The target is the tRNA threonylcarbamoyladenosine biosynthesis protein TsaE from Alphaproteobacteria.

Target sequence: MLQMGSVIFNSPEALADFAARVAAQARAGDILALSGDLGAGKSCFARGFLRGLGYQGDVPSPTFTLVQPYDTQPPVWHVDLYRLDSPDEAAALGLDEAYDDQVTLIEWPERLGALLPHDALRISIDGAGEVTRRLTVSVPPSWEGRWPRI

Starting minibinder sequence: SYKERAMKIIDNVQEGLIEAAEEVGKENPELVSLQALIVWLLVDDNGDILASFYAAFKDKDGNEKWVDLGEQLYEADDDVDEEFKIYGWVKIN

All structures and binding changes described here are computed predictions, and none has been measured.

The first design makes the replacement L37I in the binder's first strand, where L37 shares a backbone hydrogen bond with target I8. L37I is expected to leave binding about as it is. Isoleucine keeps that bond, which probably has little reason to favor either isomer. The starting sequence remains the reference, meaning the best design so far, on which each replacement is made.

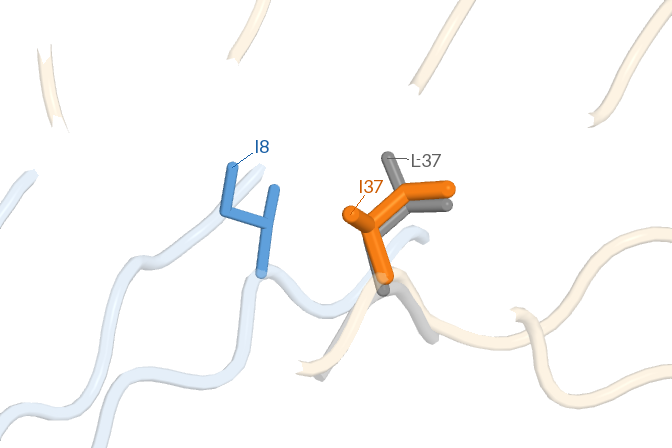
L37I beside target I8, with the old side chain in gray, the new one in orange and the target in blue. Each close-up shows one of several predicted models, with close polar atoms joined by dashes; only those that persist from model to model count as bonds in the text.

Farther along that strand, V43E replaces a valine whose backbone pairs with target L2. With this replacement, the binder is predicted to hold the target more loosely. There is no reliable structure to inspect, though a charge may be a poor fit beside the target's leucine.

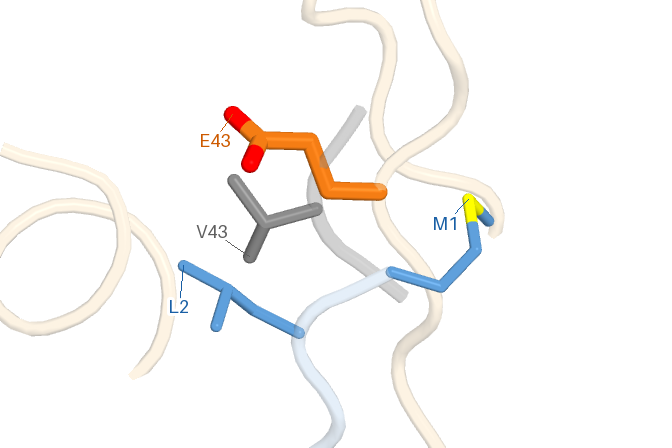
V43E with target M1 and L2.

V43I changes the same valine, the backbone partner of target L2. As a variant of the reference, it is a stronger predicted binder. Isoleucine keeps the hydrogen bond and adds side-chain contact with target L2 and M4, while binder L34 settles against target N10. The extra carbon probably helps it reach those nonpolar neighbors. V43I becomes the reference.

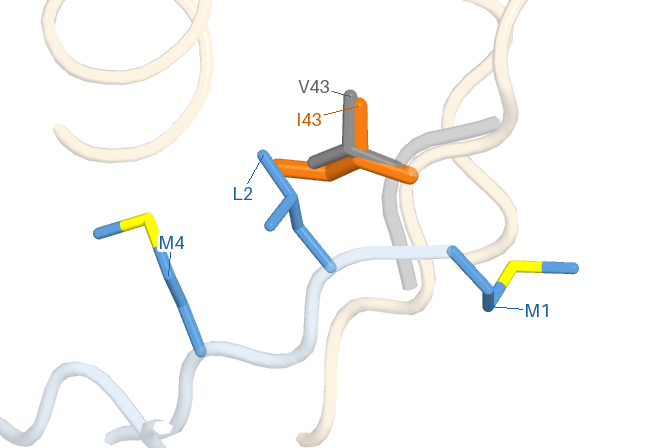
V43I alongside target M1, L2 and M4.

In the binder's first helix, D11S replaces an aspartate that forms a salt bridge with target R134. The modeling suggests that it loosens binding greatly versus the reference. The new contacts are uncertain, but neutral serine cannot supply the charge pairing, which is the likely cost. D11 stays.

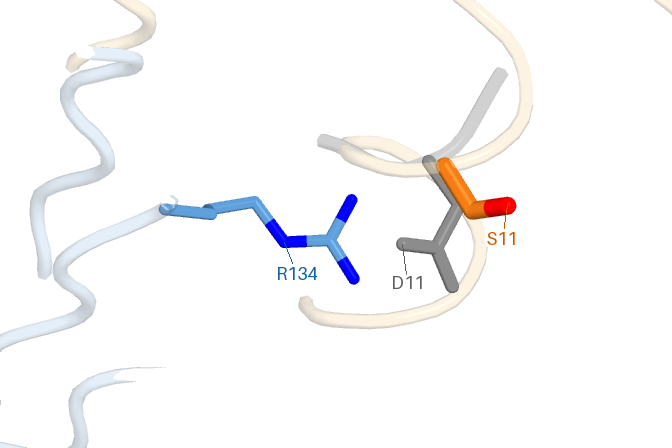
D11S next to target R134.

Back on the first strand, L42D changes a leucine that rests against target Q3. For this variant, the predicted affinity declines sharply. Aspartate gains a hydrogen bond to target Q3 and a salt bridge with target R149, while binder L34 loses its packing against target N10. The new polar contacts may not repay the loss of leucine's packing and its preference for strands.

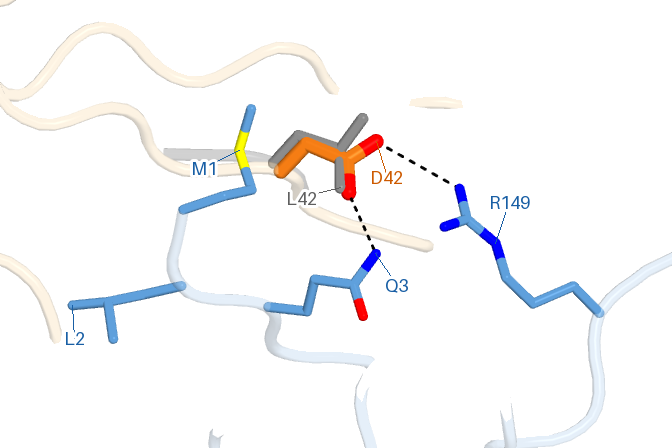
L42D among target M1, L2, Q3 and R149.

Q14M alters a first-helix glutamine lying against target I8. It is expected to weaken binding. Methionine still touches I8, but packing is lost between binder I10 and target R134, and between binder L34 and target N10. Glutamine's polar tip may suit the surroundings of that arginine better.

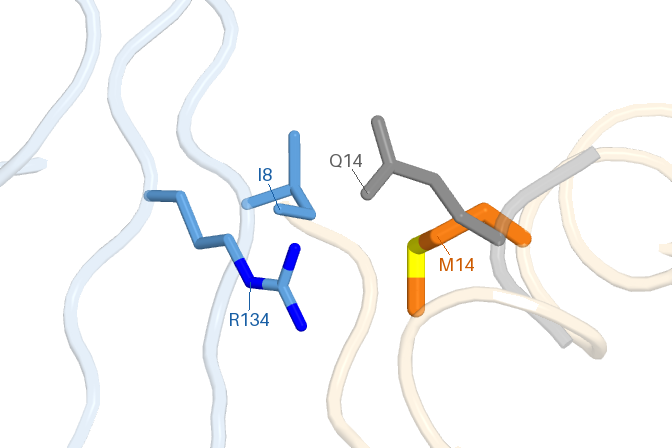
Q14M with target I8 and R134.

The next design is L41F, at a first-strand leucine that meets target M4 through both backbone pairing and packing. With phenylalanine in place, the binder is modeled as binding more loosely. Both contacts survive, but binder I43 comes away from target M4 and binder L34 no longer leans on target N10. The rigid ring may crowd out its neighbor at M4.

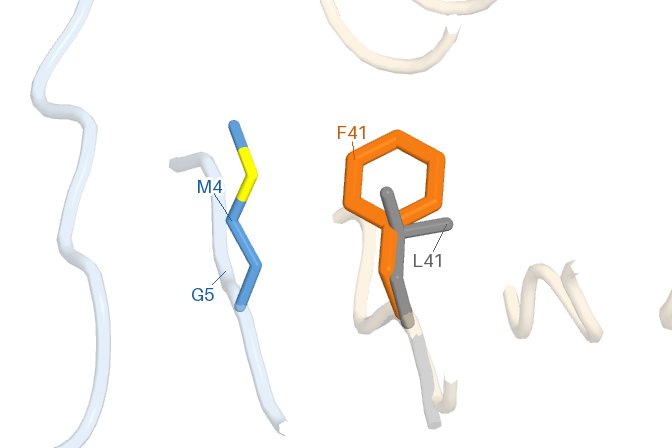
L41F beside target M4 and G5.

L34Q replaces a first-strand leucine that has a backbone hydrogen bond to target N10 and also packs against it. Compared with the reference, it is a weaker predicted binder. Glutamine keeps only the hydrogen bond, so the missing packing is a plausible cause. The reference still carries V43I alone.

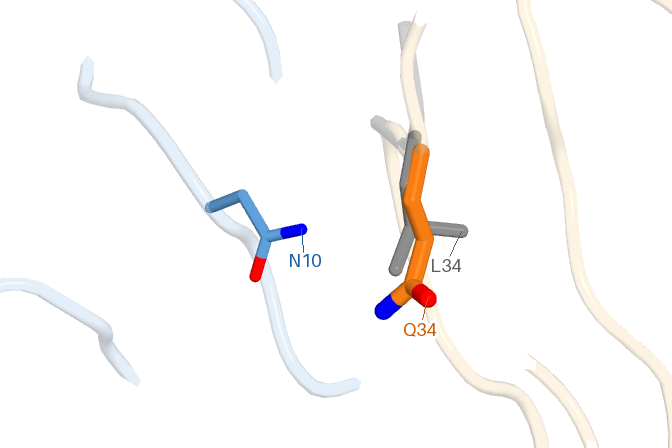
L34Q next to target N10.

L37A returns to the leucine whose backbone pairs with target I8. The modeled complex suggests that it tightens binding. The pairing holds, and the first helix gains contacts: binder K3 and M7 with target M4, and binder I18 with target I8. Meanwhile binder I10, L34 and A36 lose their packing against target R134, N10 and F9, respectively. Alanine may let the helix settle in a way that bulkier leucine and isoleucine do not. L37A joins the reference.

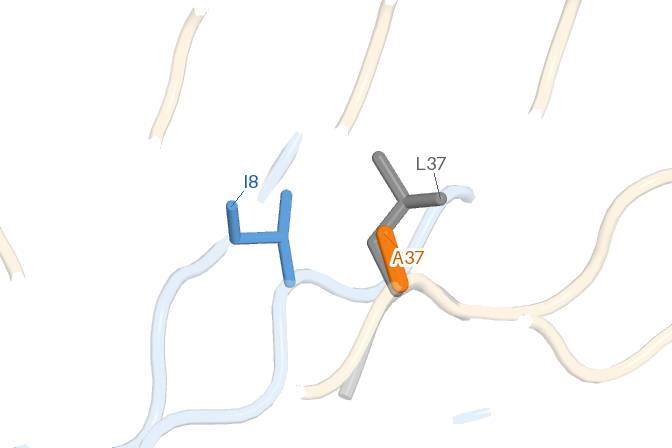
L37A with target I8.

On the binder's second strand, A56I replaces an alanine with no consistent target contact. For this variant, the computed affinity improves. Isoleucine only grazes target F18, but binder A36 regains target F9 and binder W66 meets target R21. Binder E64 also nears target D17, a like charge. The larger nonpolar side chain may firm up the surrounding packing enough to outweigh that repulsion. A56I is carried forward.

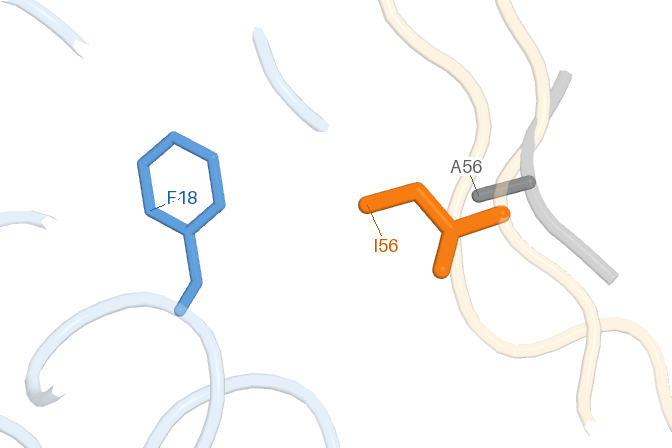
A56I and target F18.

L34T revisits a leucine that now offers target N10 only a backbone hydrogen bond. It is expected to leave binding about unchanged. Threonine keeps the bond, binder E64 moves away from target D17 and against target R21, and binder W66 adds target F18 and P148. These extra contacts bring no clear benefit, and the reference keeps L34.

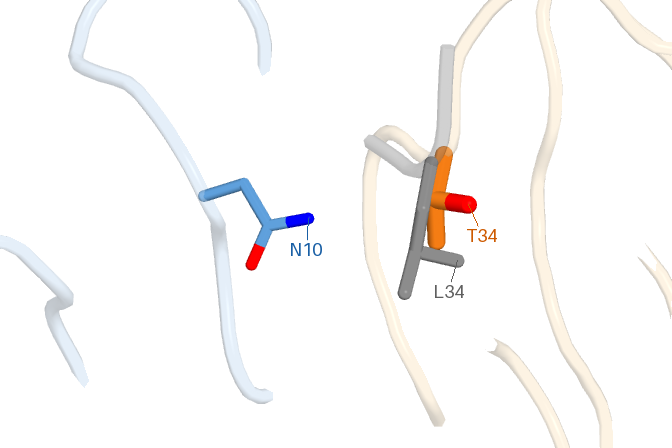
L34T beside target N10.

L34H puts histidine at the same backbone contact with target N10. With it, the binder is predicted to bind much as before, so the reference stands. Histidine adds another hydrogen bond to N10, and binder E64 again leaves target D17. Position 34 may be more tolerant now because the packing that glutamine gave up is already absent.

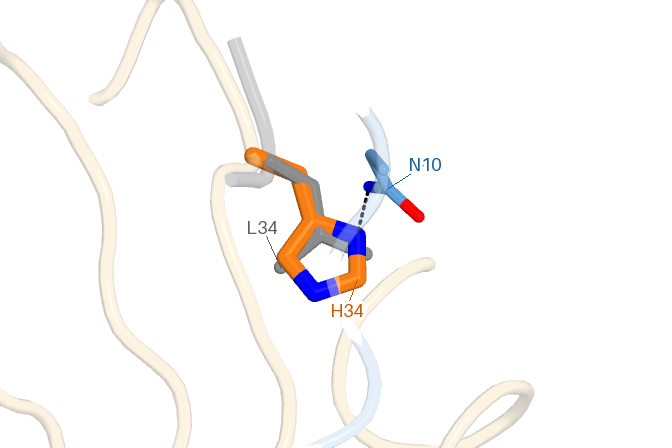
L34H with target N10.

W40D replaces a first-strand tryptophan that, in the reference, lies against target G5 and W147. This variant is a stronger predicted binder. Aspartate hydrogen-bonds to target Q3 and touches target P148. Binder I38 also reaches P148, while binder Y54 and W66 let go of target I150. Removing the large ring may let this stretch of the target fit better, with the new hydrogen bond helping. W40D enters the reference.

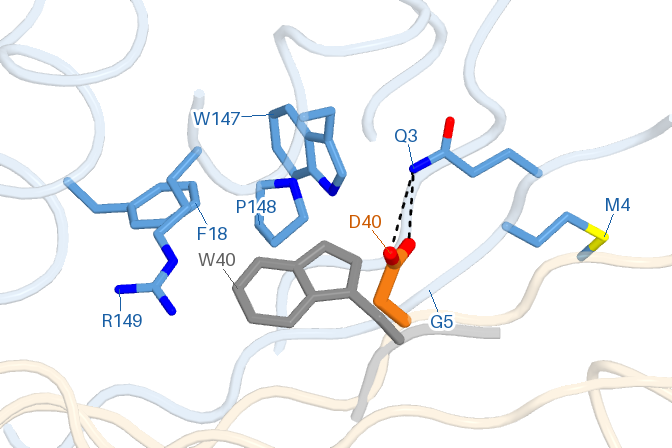
W40D among target Q3, G5, W147, P148 and their neighbors.

K3E reverses the charge of a first-helix lysine that touches target M4. The modeled complex suggests essentially no change in binding. Glutamate touches M4 too, so the contact probably depends on the carbon stem both residues share. K3 is retained.

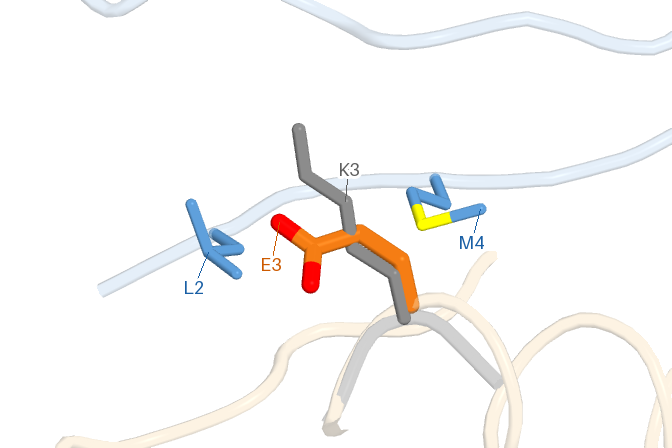
K3E alongside target L2 and M4.

I38M changes a first-strand isoleucine in contact with target V7 and P148. The predicted affinity holds about steady. Methionine keeps V7, but both it and binder D40 lose P148. In return, binder Y54 and W66 recover target I150, and binder E64 rests against target R21. The gains and losses seem to cancel, and I38 stays.

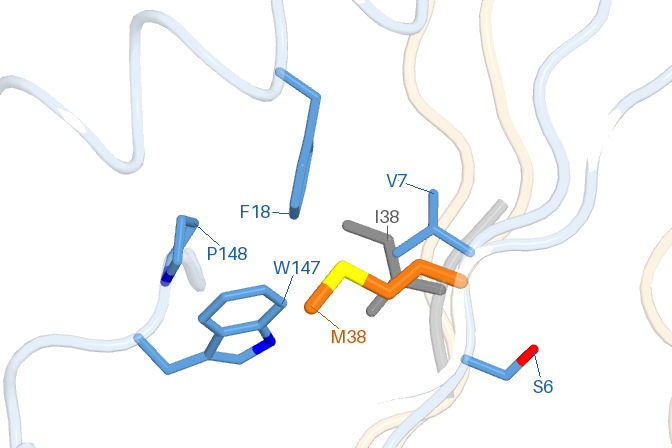
I38M with target S6, V7, F18, W147 and P148.

A36F enlarges a first-strand alanine that sits against target F9. With this replacement, the binder is predicted to bind far more loosely. The ring touches target V7, F9, A14 and F18, and the binder's helix adds contacts too. However, binder L34 and Q35 lose their backbone hydrogen bonds to target N10, and binder I38 loses target P148. The ring probably wedges this end of the strand pairing open.

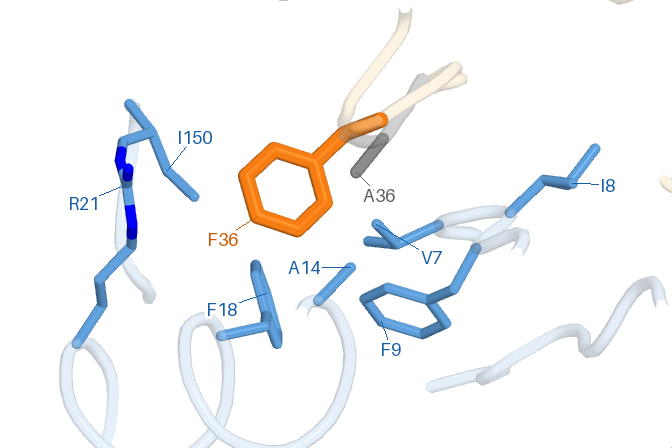
A36F among target V7, F9, A14, F18 and nearby residues.

The best design overall combines L37A, W40D, V43I and A56I. It is predicted to bind far better than the start, and its interface is modeled with confidence.

Final sequence: SYKERAMKIIDNVQEGLIEAAEEVGKENPELVSLQAAIVDLLIDDNGDILASFYAIFKDKDGNEKWVDLGEQLYEADDDVDEEFKIYGWVKIN

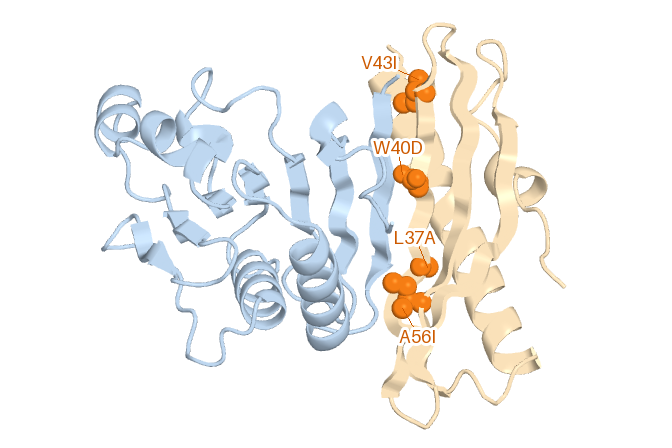
The whole final complex, with the target in pale blue, the binder in pale orange and the side chains that differ from the start as orange spheres.

For this target, the predictions favor a binder strand that pairs along the target's N-terminal strand, with binder Q35, A37, V39, L41 and I43 bonding to the backbone of target N10, I8, S6, M4 and L2. They prefer small side chains at binder positions 36 and 37, aspartate over tryptophan at 40, leucine at 41 and 42, and isoleucine at 43 against target L2 and M4. Around that strand, they favor an acid at binder position 11 and glutamine at 14 for target R134, and isoleucine at 56 near target F18. Binder K58 and E64 add salt bridges to target D17 and R21 in the final model, though no replacement tests them.

Binder positions 3 and 38 tolerate the replacements tried, as does 34 in the later designs. The predictions argue against aromatic rings at binder positions 36 and 41, acids at 42 and 43, and losing the charge at 11. Extra side-chain contacts appear to be a poor trade when they cost backbone pairing.